Substitutions in a minibinder against a Thermaerobacter TRASH domain

The target was a TRASH domain-containing protein from Thermaerobacter.

Target sequence: MAVDPVCGMTIDESTAEEMGIETVQYRGTTYYFCCPYCRKQFEQDPERYIKQAPGTHHDAIHGDGPA

Starting minibinder: GQQKEKGIIAIIKEAKQRLQEAIKEFKKDKSKENKRKIIEIIQELIEILKELVEEIKKHHHHNDDLEEMVINAIKMAEKIKDKIKKLD

Modelled complex:
Amino acid sequence: MAVDPVCGMTIDESTAEEMGIETVQYRGTTYYFCCPYCRKQFEQDPERYIKQAPGTHHDAIHGDGPA
Amino acid sequence: GQQKEKGIIAIIKEAKQRLQEAIKEFKKDKSKENKRKIIEIIQELIEILKELVEEIKKHHHHNDDLEEMVINAIKMAEKIKDKIKKLD
């Protein structure tokens, strides 16, 4: 189970193919999106959406990963 | 205005969540009765989303992002519905 970081929708990975769930790998983490719009928003500013993760030790603090 | 826009986004999110649940239900029970029930649910969601597009065009004609969100949701729902109809 995953959560779209843009809209907060809970994504069941078992439905990903049917829903047309899109993914982006960012700094070694795979993010799931309910629609192309959310993926587009995330790609424009990934740091905006991942900084609200609980805890202070997340990969977003380190520099950019490969494109 | 902005209060209305926030409600529209919530409707889109709920519709997508219901689509996901419909797919899960179909995968658990592929009987003809459940298949028909699931298709009806998806069709209802499509109708709701189509009405939402019309509301956006009437009241939010400068909000291309919001309209795009709903149009993409409609396309996704129709694709899922057609996929399920072809699975016998």
């Amino acid at each position: 189970m995953a959560v779209d970081p843009v809209c907060g929708m809970t994504i069941d990975e078992s439905t990903a193919e049917e829903m047309g769930i899109e993914t982006v790998q960012y700094r070694g983490t795979t993010y799931y999106f309910c629609c192309p719009y959310c993926r587009k928003q995330f790609e424009q500013d990934p740091e905006r959406y991942i900084k609200q993760a609980p805890g202070t030790h997340h990969d977003a603090i380190h520099g950019d990963g490969p494109a | 205005g902005q209060q209305k826009e926030k409600g529209i986004i919530a409707i889109i999110k709920e519709a997508k969540q219901r689509l996901q649940e419909a797919i899960k239900e179909f995968k658990k029970d592929k009987s003809k009765e459940n298949k028909r029930k699931i298709i009806e649910i998806i069709q209802e969601l499509i109708e709701i989303l189509k009405e939402l597009v019309e509301e956006i065009k009437k009241h939010h004609h400068h909000n291309d992002d919001l309209e795009e969100m709903v149009i993409n949701a409609i396309k996704m729902a129709e694709k899922i519905k057609d996929k399920i109809k072809k699975l016998d």

All structures and outcomes below are predictions from a structural model, plausible but not verified by experiment.

Trial 1. Against the starting design, K16M, K79R and I80M were predicted to give a better binder. In helix 1, K16 had packed against target M9, C34 and C35, whereas M16 lay against target M9 and M19, a greasy surface that may suit an uncharged chain. In helix 3, M80 kept I80's contact with target M19 but not E18, and position 79 made no steady contact either way. Binder E5 and I9 also reached target Y37. No substitution could be credited alone, and all three entered the current lead.

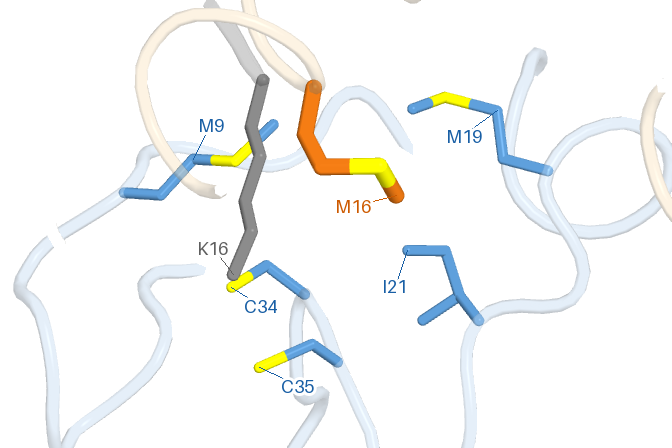
K16M near target M9, M19, C34 and C35, with the old side chain gray, the new one orange and target residues blue. The close-ups each come from a single predicted structure, whose polar contacts are dashed; the text follows the consensus of the predictions, so the two can differ.

Trial 2. Q20N with L87I seemed strongly unfavorable to predicted binding. Q20, in helix 1, had hydrogen-bonded to target T15 and the backbone of T10 and D12, while loop residue L87 only grazed target E18. The variant had no reliable placement on the target. Asparagine carries the same amide one carbon closer to the helix, so it may have fallen short. The current lead stayed.

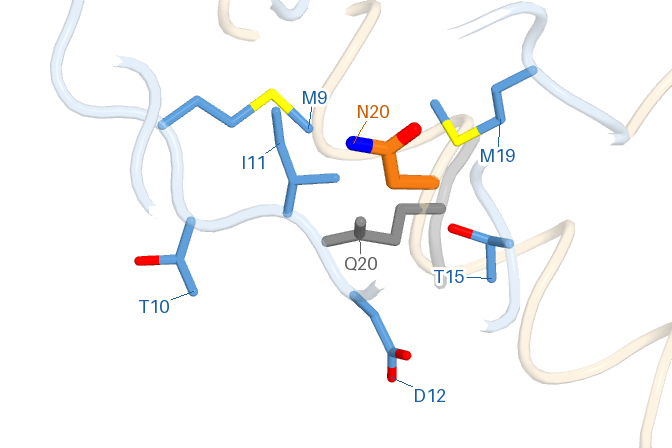
Q20N, laid onto the earlier design's pose, near target T10, D12 and T15.

Trial 3. With Q17M, L19R and Q20I, predicted binding suffered badly. Binder Q17 had rested on target M9, and L19 had brushed target M19. No convincing complex emerged. Isoleucine cannot make Q20's side-chain hydrogen bonds, and arginine brought charge toward a hydrophobic surface, so either could have contributed. None was kept.

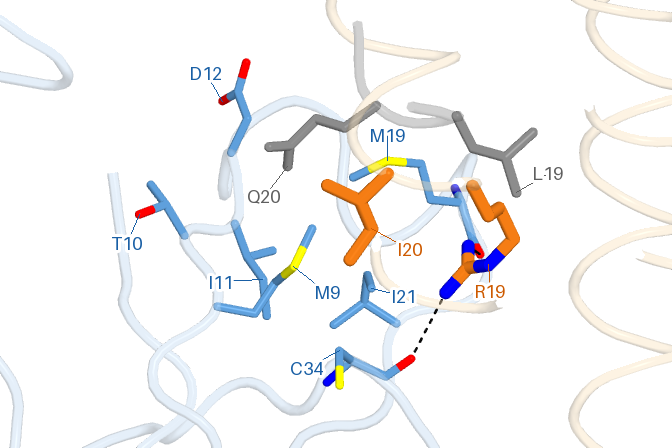
Q20I and L19R near target T10, D12, M19 and I21.

Trial 4. Against the current lead, K27A and N72Q were predicted to give a poorer binder and were dropped. K27, in helix 1, had formed a salt bridge with target E18 and a hydrogen bond to the backbone of S14. Alanine made neither. In helix 3, Q72 packed on target P36 as N72 had, making the missing lysine the likelier cause.

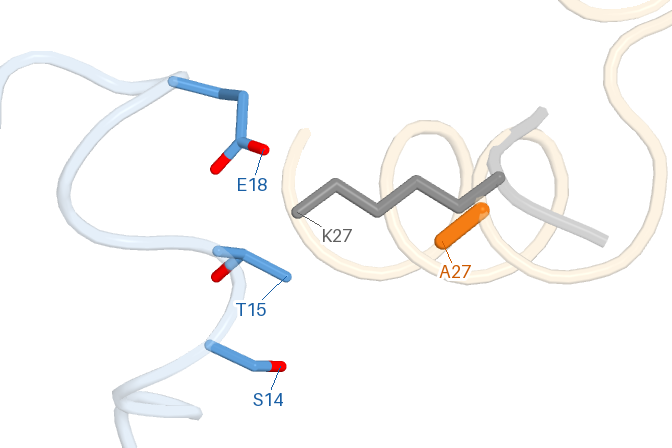
K27A near target S14, T15 and E18.

Trial 5. I9W with Q17M appeared unfavorable to predicted binding. Both helix 1 positions kept their partners, target Y37 for position 9 and target M9 for position 17. Some new packing appeared nearby, but binder E5 lost its hydrogen bond to Y37, and binder I12 and M76 left target C35. The bulky indole may have disturbed the fit. Neither was retained.

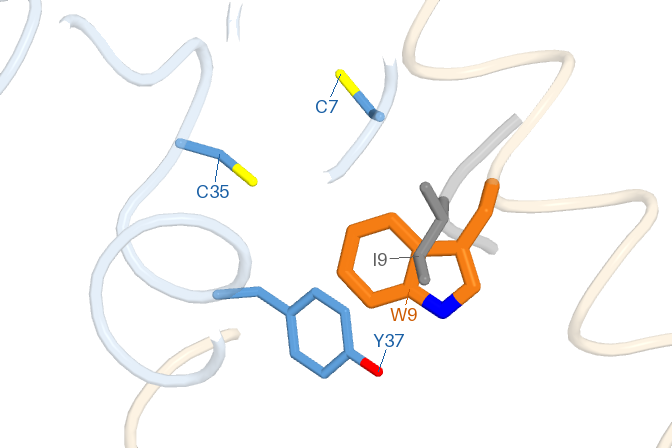
I9W near target C7, C35 and Y37.

Trial 6. As for K6A and E21N, predicted binding was essentially unaffected. Neither helix 1 position touched the target steadily before or after, which probably explains why removing their charges mattered little. The current lead stayed.

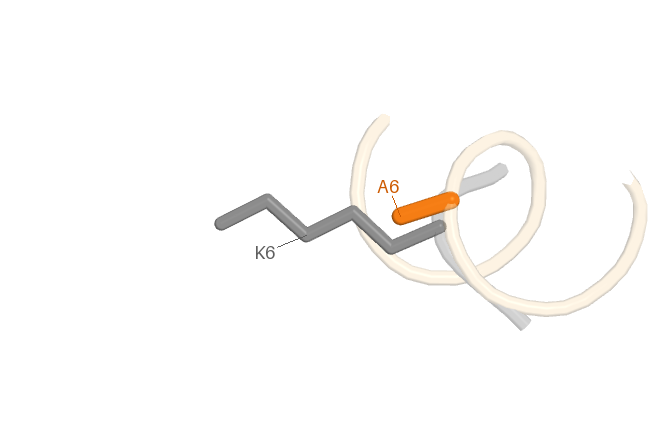
K6A, with no target residue close enough to be drawn.

Trial 7. K24R and N72H were predicted to make a poorer binder than the current lead. In helix 1, arginine preserved K24's salt bridge with target D12 but not its packing on T15. H72 still touched target P36, and amid small gains elsewhere binder M76 lost target C35. Keeping the charge was apparently not enough, though the histidine may have shared the blame. Both were discarded.

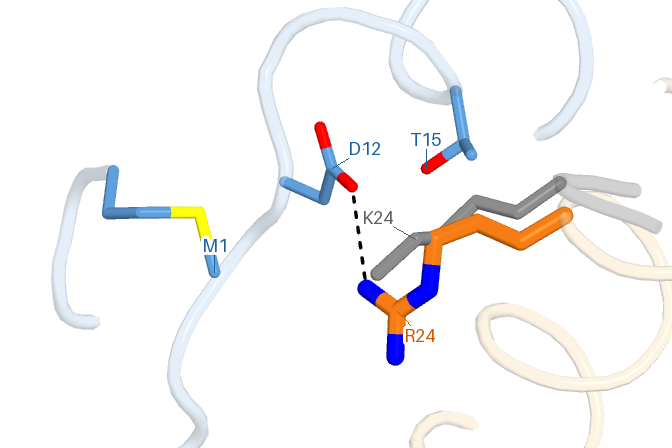
K24R near target D12 and T15.

Trial 8. The model suggested that I9F with K27I was very unfavorable to binding, and it could not position the variant with confidence. Isoleucine lacks the charge and hydrogen-bond donor that K27 had offered target E18 and S14, and phenylalanine may have crowded the space beside target Y37. The current lead stayed.

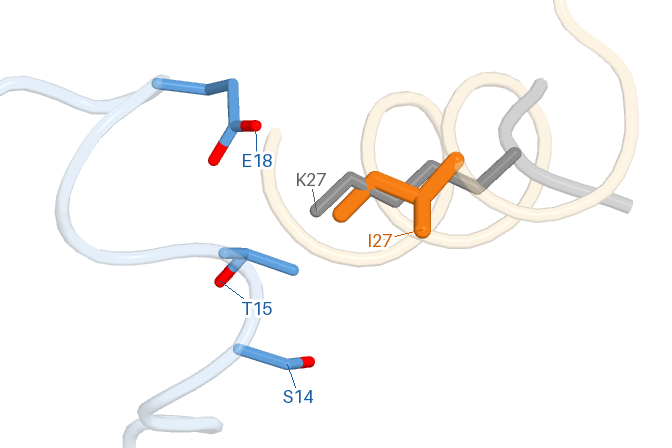
K27I near target S14, T15 and E18.

Trial 9. For M16K, K24E and L87M, predicted binding fell sharply, with no dependable bound structure. K24E put a negative charge where lysine had paired with target D12, inviting repulsion. M16K returned a charge to the surface of target M9 and M19, while L87M altered only a marginal contact. None was carried forward.

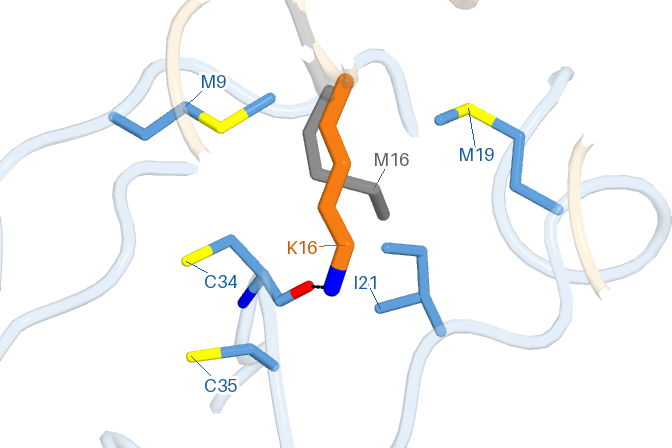
M16K near target M9, M19, C34 and C35.

Trial 10. Against the current lead, M16L, K24Y and K27I were predicted to give a much poorer binder, whose placement was uncertain. Leucine kept position 16 hydrophobic, but the other substitutions removed the lysines paired with target D12 and E18. Leaving this acidic stretch without its partners was a plausible cause. All three were set aside.

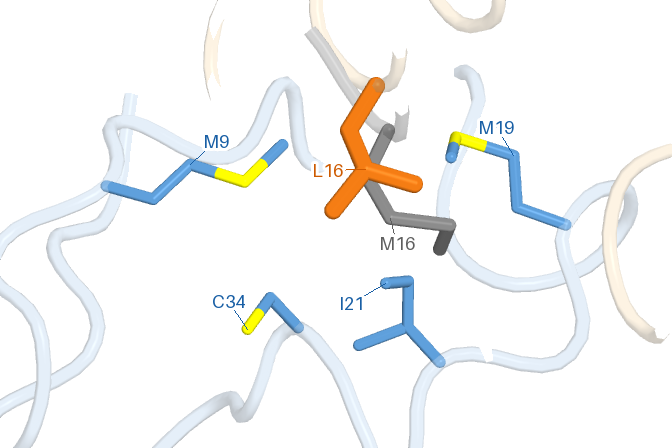
M16L near target M9, M19, I21 and C34.

Trial 11. I23T with E68D seemed unfavorable to predicted binding. I23, in helix 1, had covered target T15, E18 and M19, but the smaller, more polar threonine touched only T15. Binder Q20 also lost its hold on T15. In helix 3, E68 had formed a salt bridge with target K40 that aspartate, perhaps too short, did not maintain. The current lead stayed.

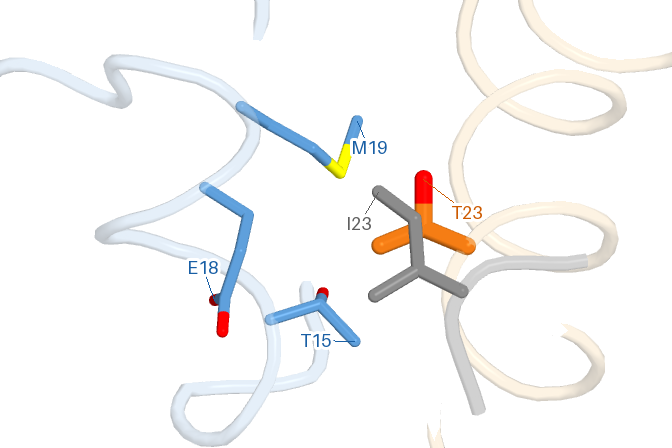
I23T near target T15, E18 and M19.

Trial 12. With I9L and K83R, predicted binding improved greatly. I9 had touched only target Y37, whereas leucine also reached C7 and C38. Branching farther from the backbone may have let it settle against the cysteines. In helix 3, K83 had hydrogen-bonded to the backbone of target E17, and arginine, with more donor groups, bonded instead to the backbone of E18 and M19. Their shares of the gain could not be separated, and both joined the current lead.

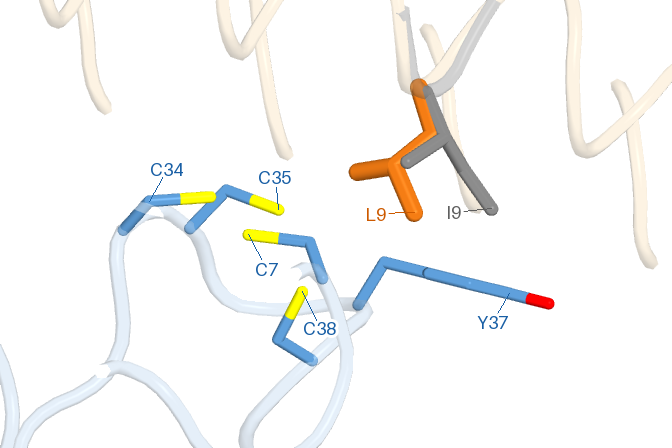
I9L near target C7, Y37 and C38.

Trial 13. Against the current lead, E5N, L9K and I23V were predicted to give a far poorer binder. N5 lost E5's hydrogen bond and packing with target Y37, and K9 made none of leucine's contacts with target C7, Y37 and C38. V23 kept isoleucine's partners, so the likelier damage was at the start of helix 1, where a charge had replaced hydrophobic packing. None was kept.

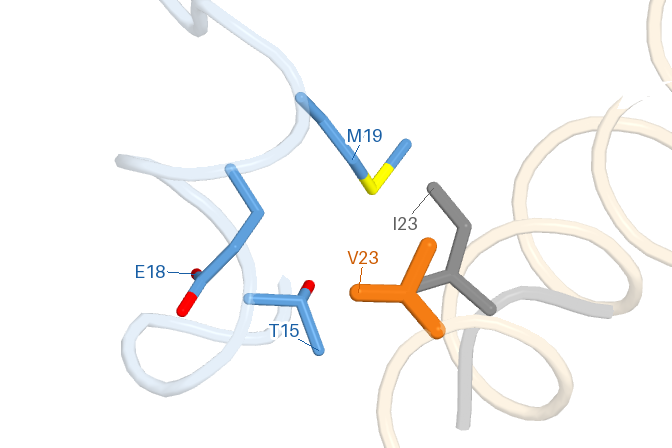
I23V near target T15, E18 and M19.

Trial 14. K13H, Q20D and M76I together appeared highly unfavorable to predicted binding, yielding no trustworthy complex. K13, in helix 1, had hydrogen-bonded to the backbone of target C7 and packed on C7 and M9. M76, in helix 3, had rested on target C35 and P36. All the replacements had less reach, and aspartate at 20 also brought negative charge near target D12. The current lead stayed.

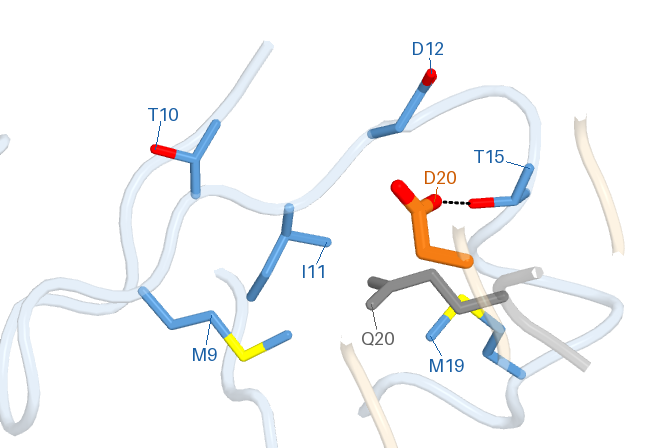
Q20D near target T10, D12 and T15.

Trial 15. In the case of M16F, M69F and I84W, predicted binding suffered heavily. Each ring broadened its contacts: F16 added target I11 and C34, F69 in helix 3 spread from target Y37 onto C7, C34, C35 and C38, and W84 packed on target E18. Yet binder E5 lost Y37 and binder L9 lost C7. The added bulk may have displaced better-fitting contacts, and all three were dropped.

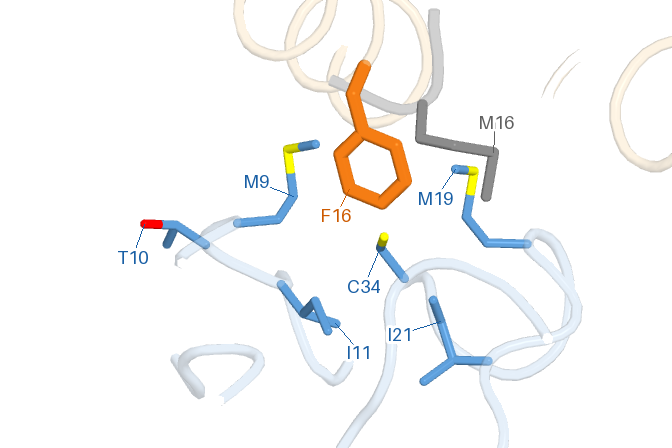
M16F near target M9, I11, M19 and C34.

Trial 16. K13I and M16L were predicted to leave a much poorer binder than the current lead. I13 still packed on target C7 and M9 but could not hydrogen-bond to C7's backbone as lysine had. L16 kept methionine's partners and added target C34. Binder E5 again lost target Y37 and L9 lost C7, suggesting that this end of helix 1 had loosened. Neither was retained.

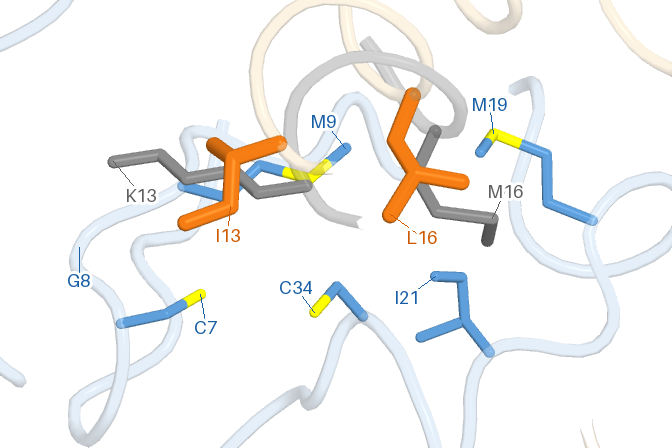
M16L and K13I near target C7, M9, M19 and C34.

Trial 17. K13I, L19M and M69L seemed strongly unfavorable to predicted binding. The new binder methionine only skimmed target M19, like the leucine before it, and L69 kept the contact with target Y37. The hydrogen bond from position 13 disappeared again, as did L9's packing on target C7. Two large losses sharing K13I implicated that substitution without isolating it. The current lead stayed.

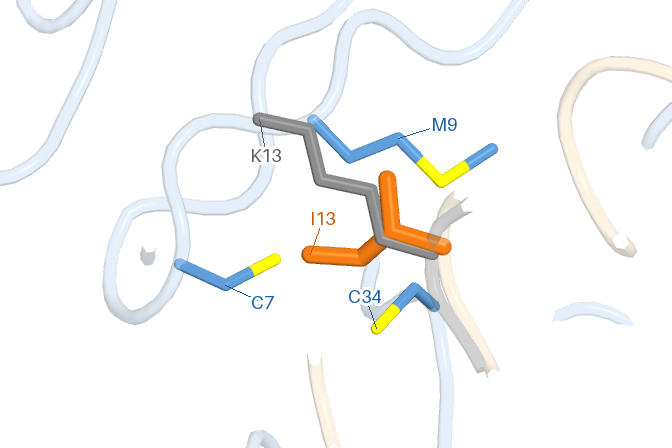
K13I, with the old binder laid onto the new pose, near target C7, M9 and C34.

Trial 18. With Q20S and M69G, predicted binding dropped steeply. Serine kept a hydrogen bond to target T15 and packing on M19, but lost glutamine's backbone bonds to T10 and D12. Glycine, which has no side chain and tends to destabilize helices, hardly reached target Y37. Binder L9 and K13 also lost contacts with target C7, so both helices may have been less well seated. Both substitutions were discarded.

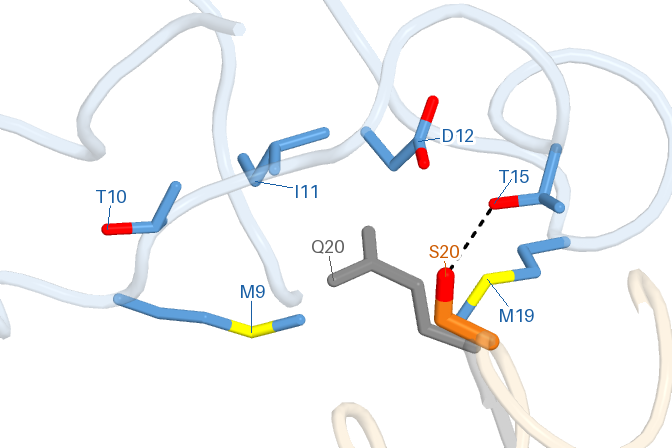
Q20S near target T10, D12, T15 and M19.

Trial 19. Against the current lead, L19I and N72D were predicted to give a better binder. I19 packed on target M19, which leucine had only brushed. D72 kept asparagine's contact with target P36 and added a salt bridge to K40, supplying a complementary charge at almost the same size. Either could have helped, and both were kept.

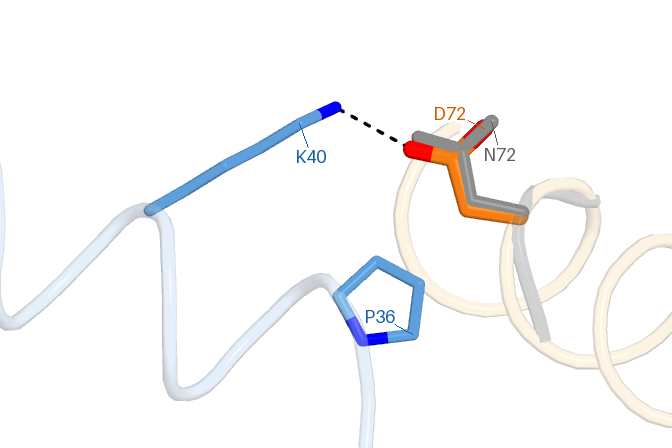
N72D near target P36 and K40.

The best design came from trial 19 and carried I9L, K16M, L19I, N72D, K79R, I80M and K83R. Its interface was modelled with confidence, and it was predicted to bind far better than the starting design.

Final minibinder: GQQKEKGILAIIKEAMQRIQEAIKEFKKDKSKENKRKIIEIIQELIEILKELVEEIKKHHHHNDDLEEMVIDAIKMAERMKDRIKKLD

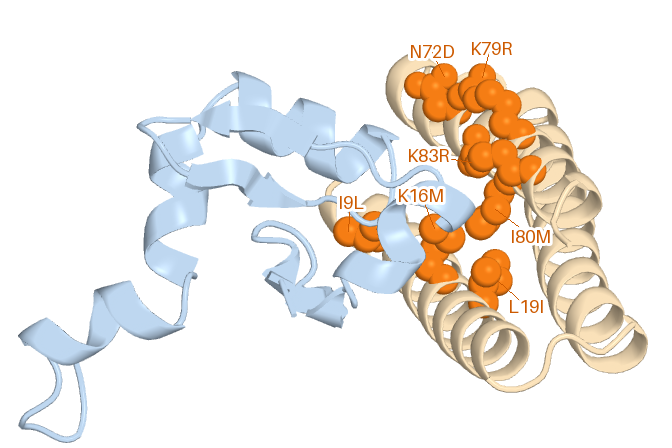
The final complex, with the target pale blue, the binder pale orange and side chains that differ from the start as orange spheres.

Because substitutions always came in groups, the lessons for single positions are inferences. The predictions favored medium-sized hydrophobic side chains over the target's cysteines, methionines and Y37. Binder L9 met target C7, Y37 and C38, with I12 and M76 on C35 and M69 on Y37. Binder M16, I19, I23 and M80 gathered around target M19.

Around that packing, the predictions favored polar side chains with the right reach. Glutamine at binder position 20 bonded to target T15 and the backbone of T10 and D12, and every variant replacing it fared far worse. Binder K13 and R83 offered hydrogen bonds to the target backbone, and E5 bonded to target Y37. Charges were best matched by lysines at 24 and 27 facing target D12 and E18, and acids at 68 and 72 facing target K40.

The predictions argued against aromatic bulk at binder positions 9, 16 and 69, positive charge at 9, 16 and 19, negative charge near target D12, and trading the hydrogen bonds of K13, Q20 or K27 for hydrophobic side chains. Broader contact at one position did not ensure better predicted binding when established contacts were lost elsewhere.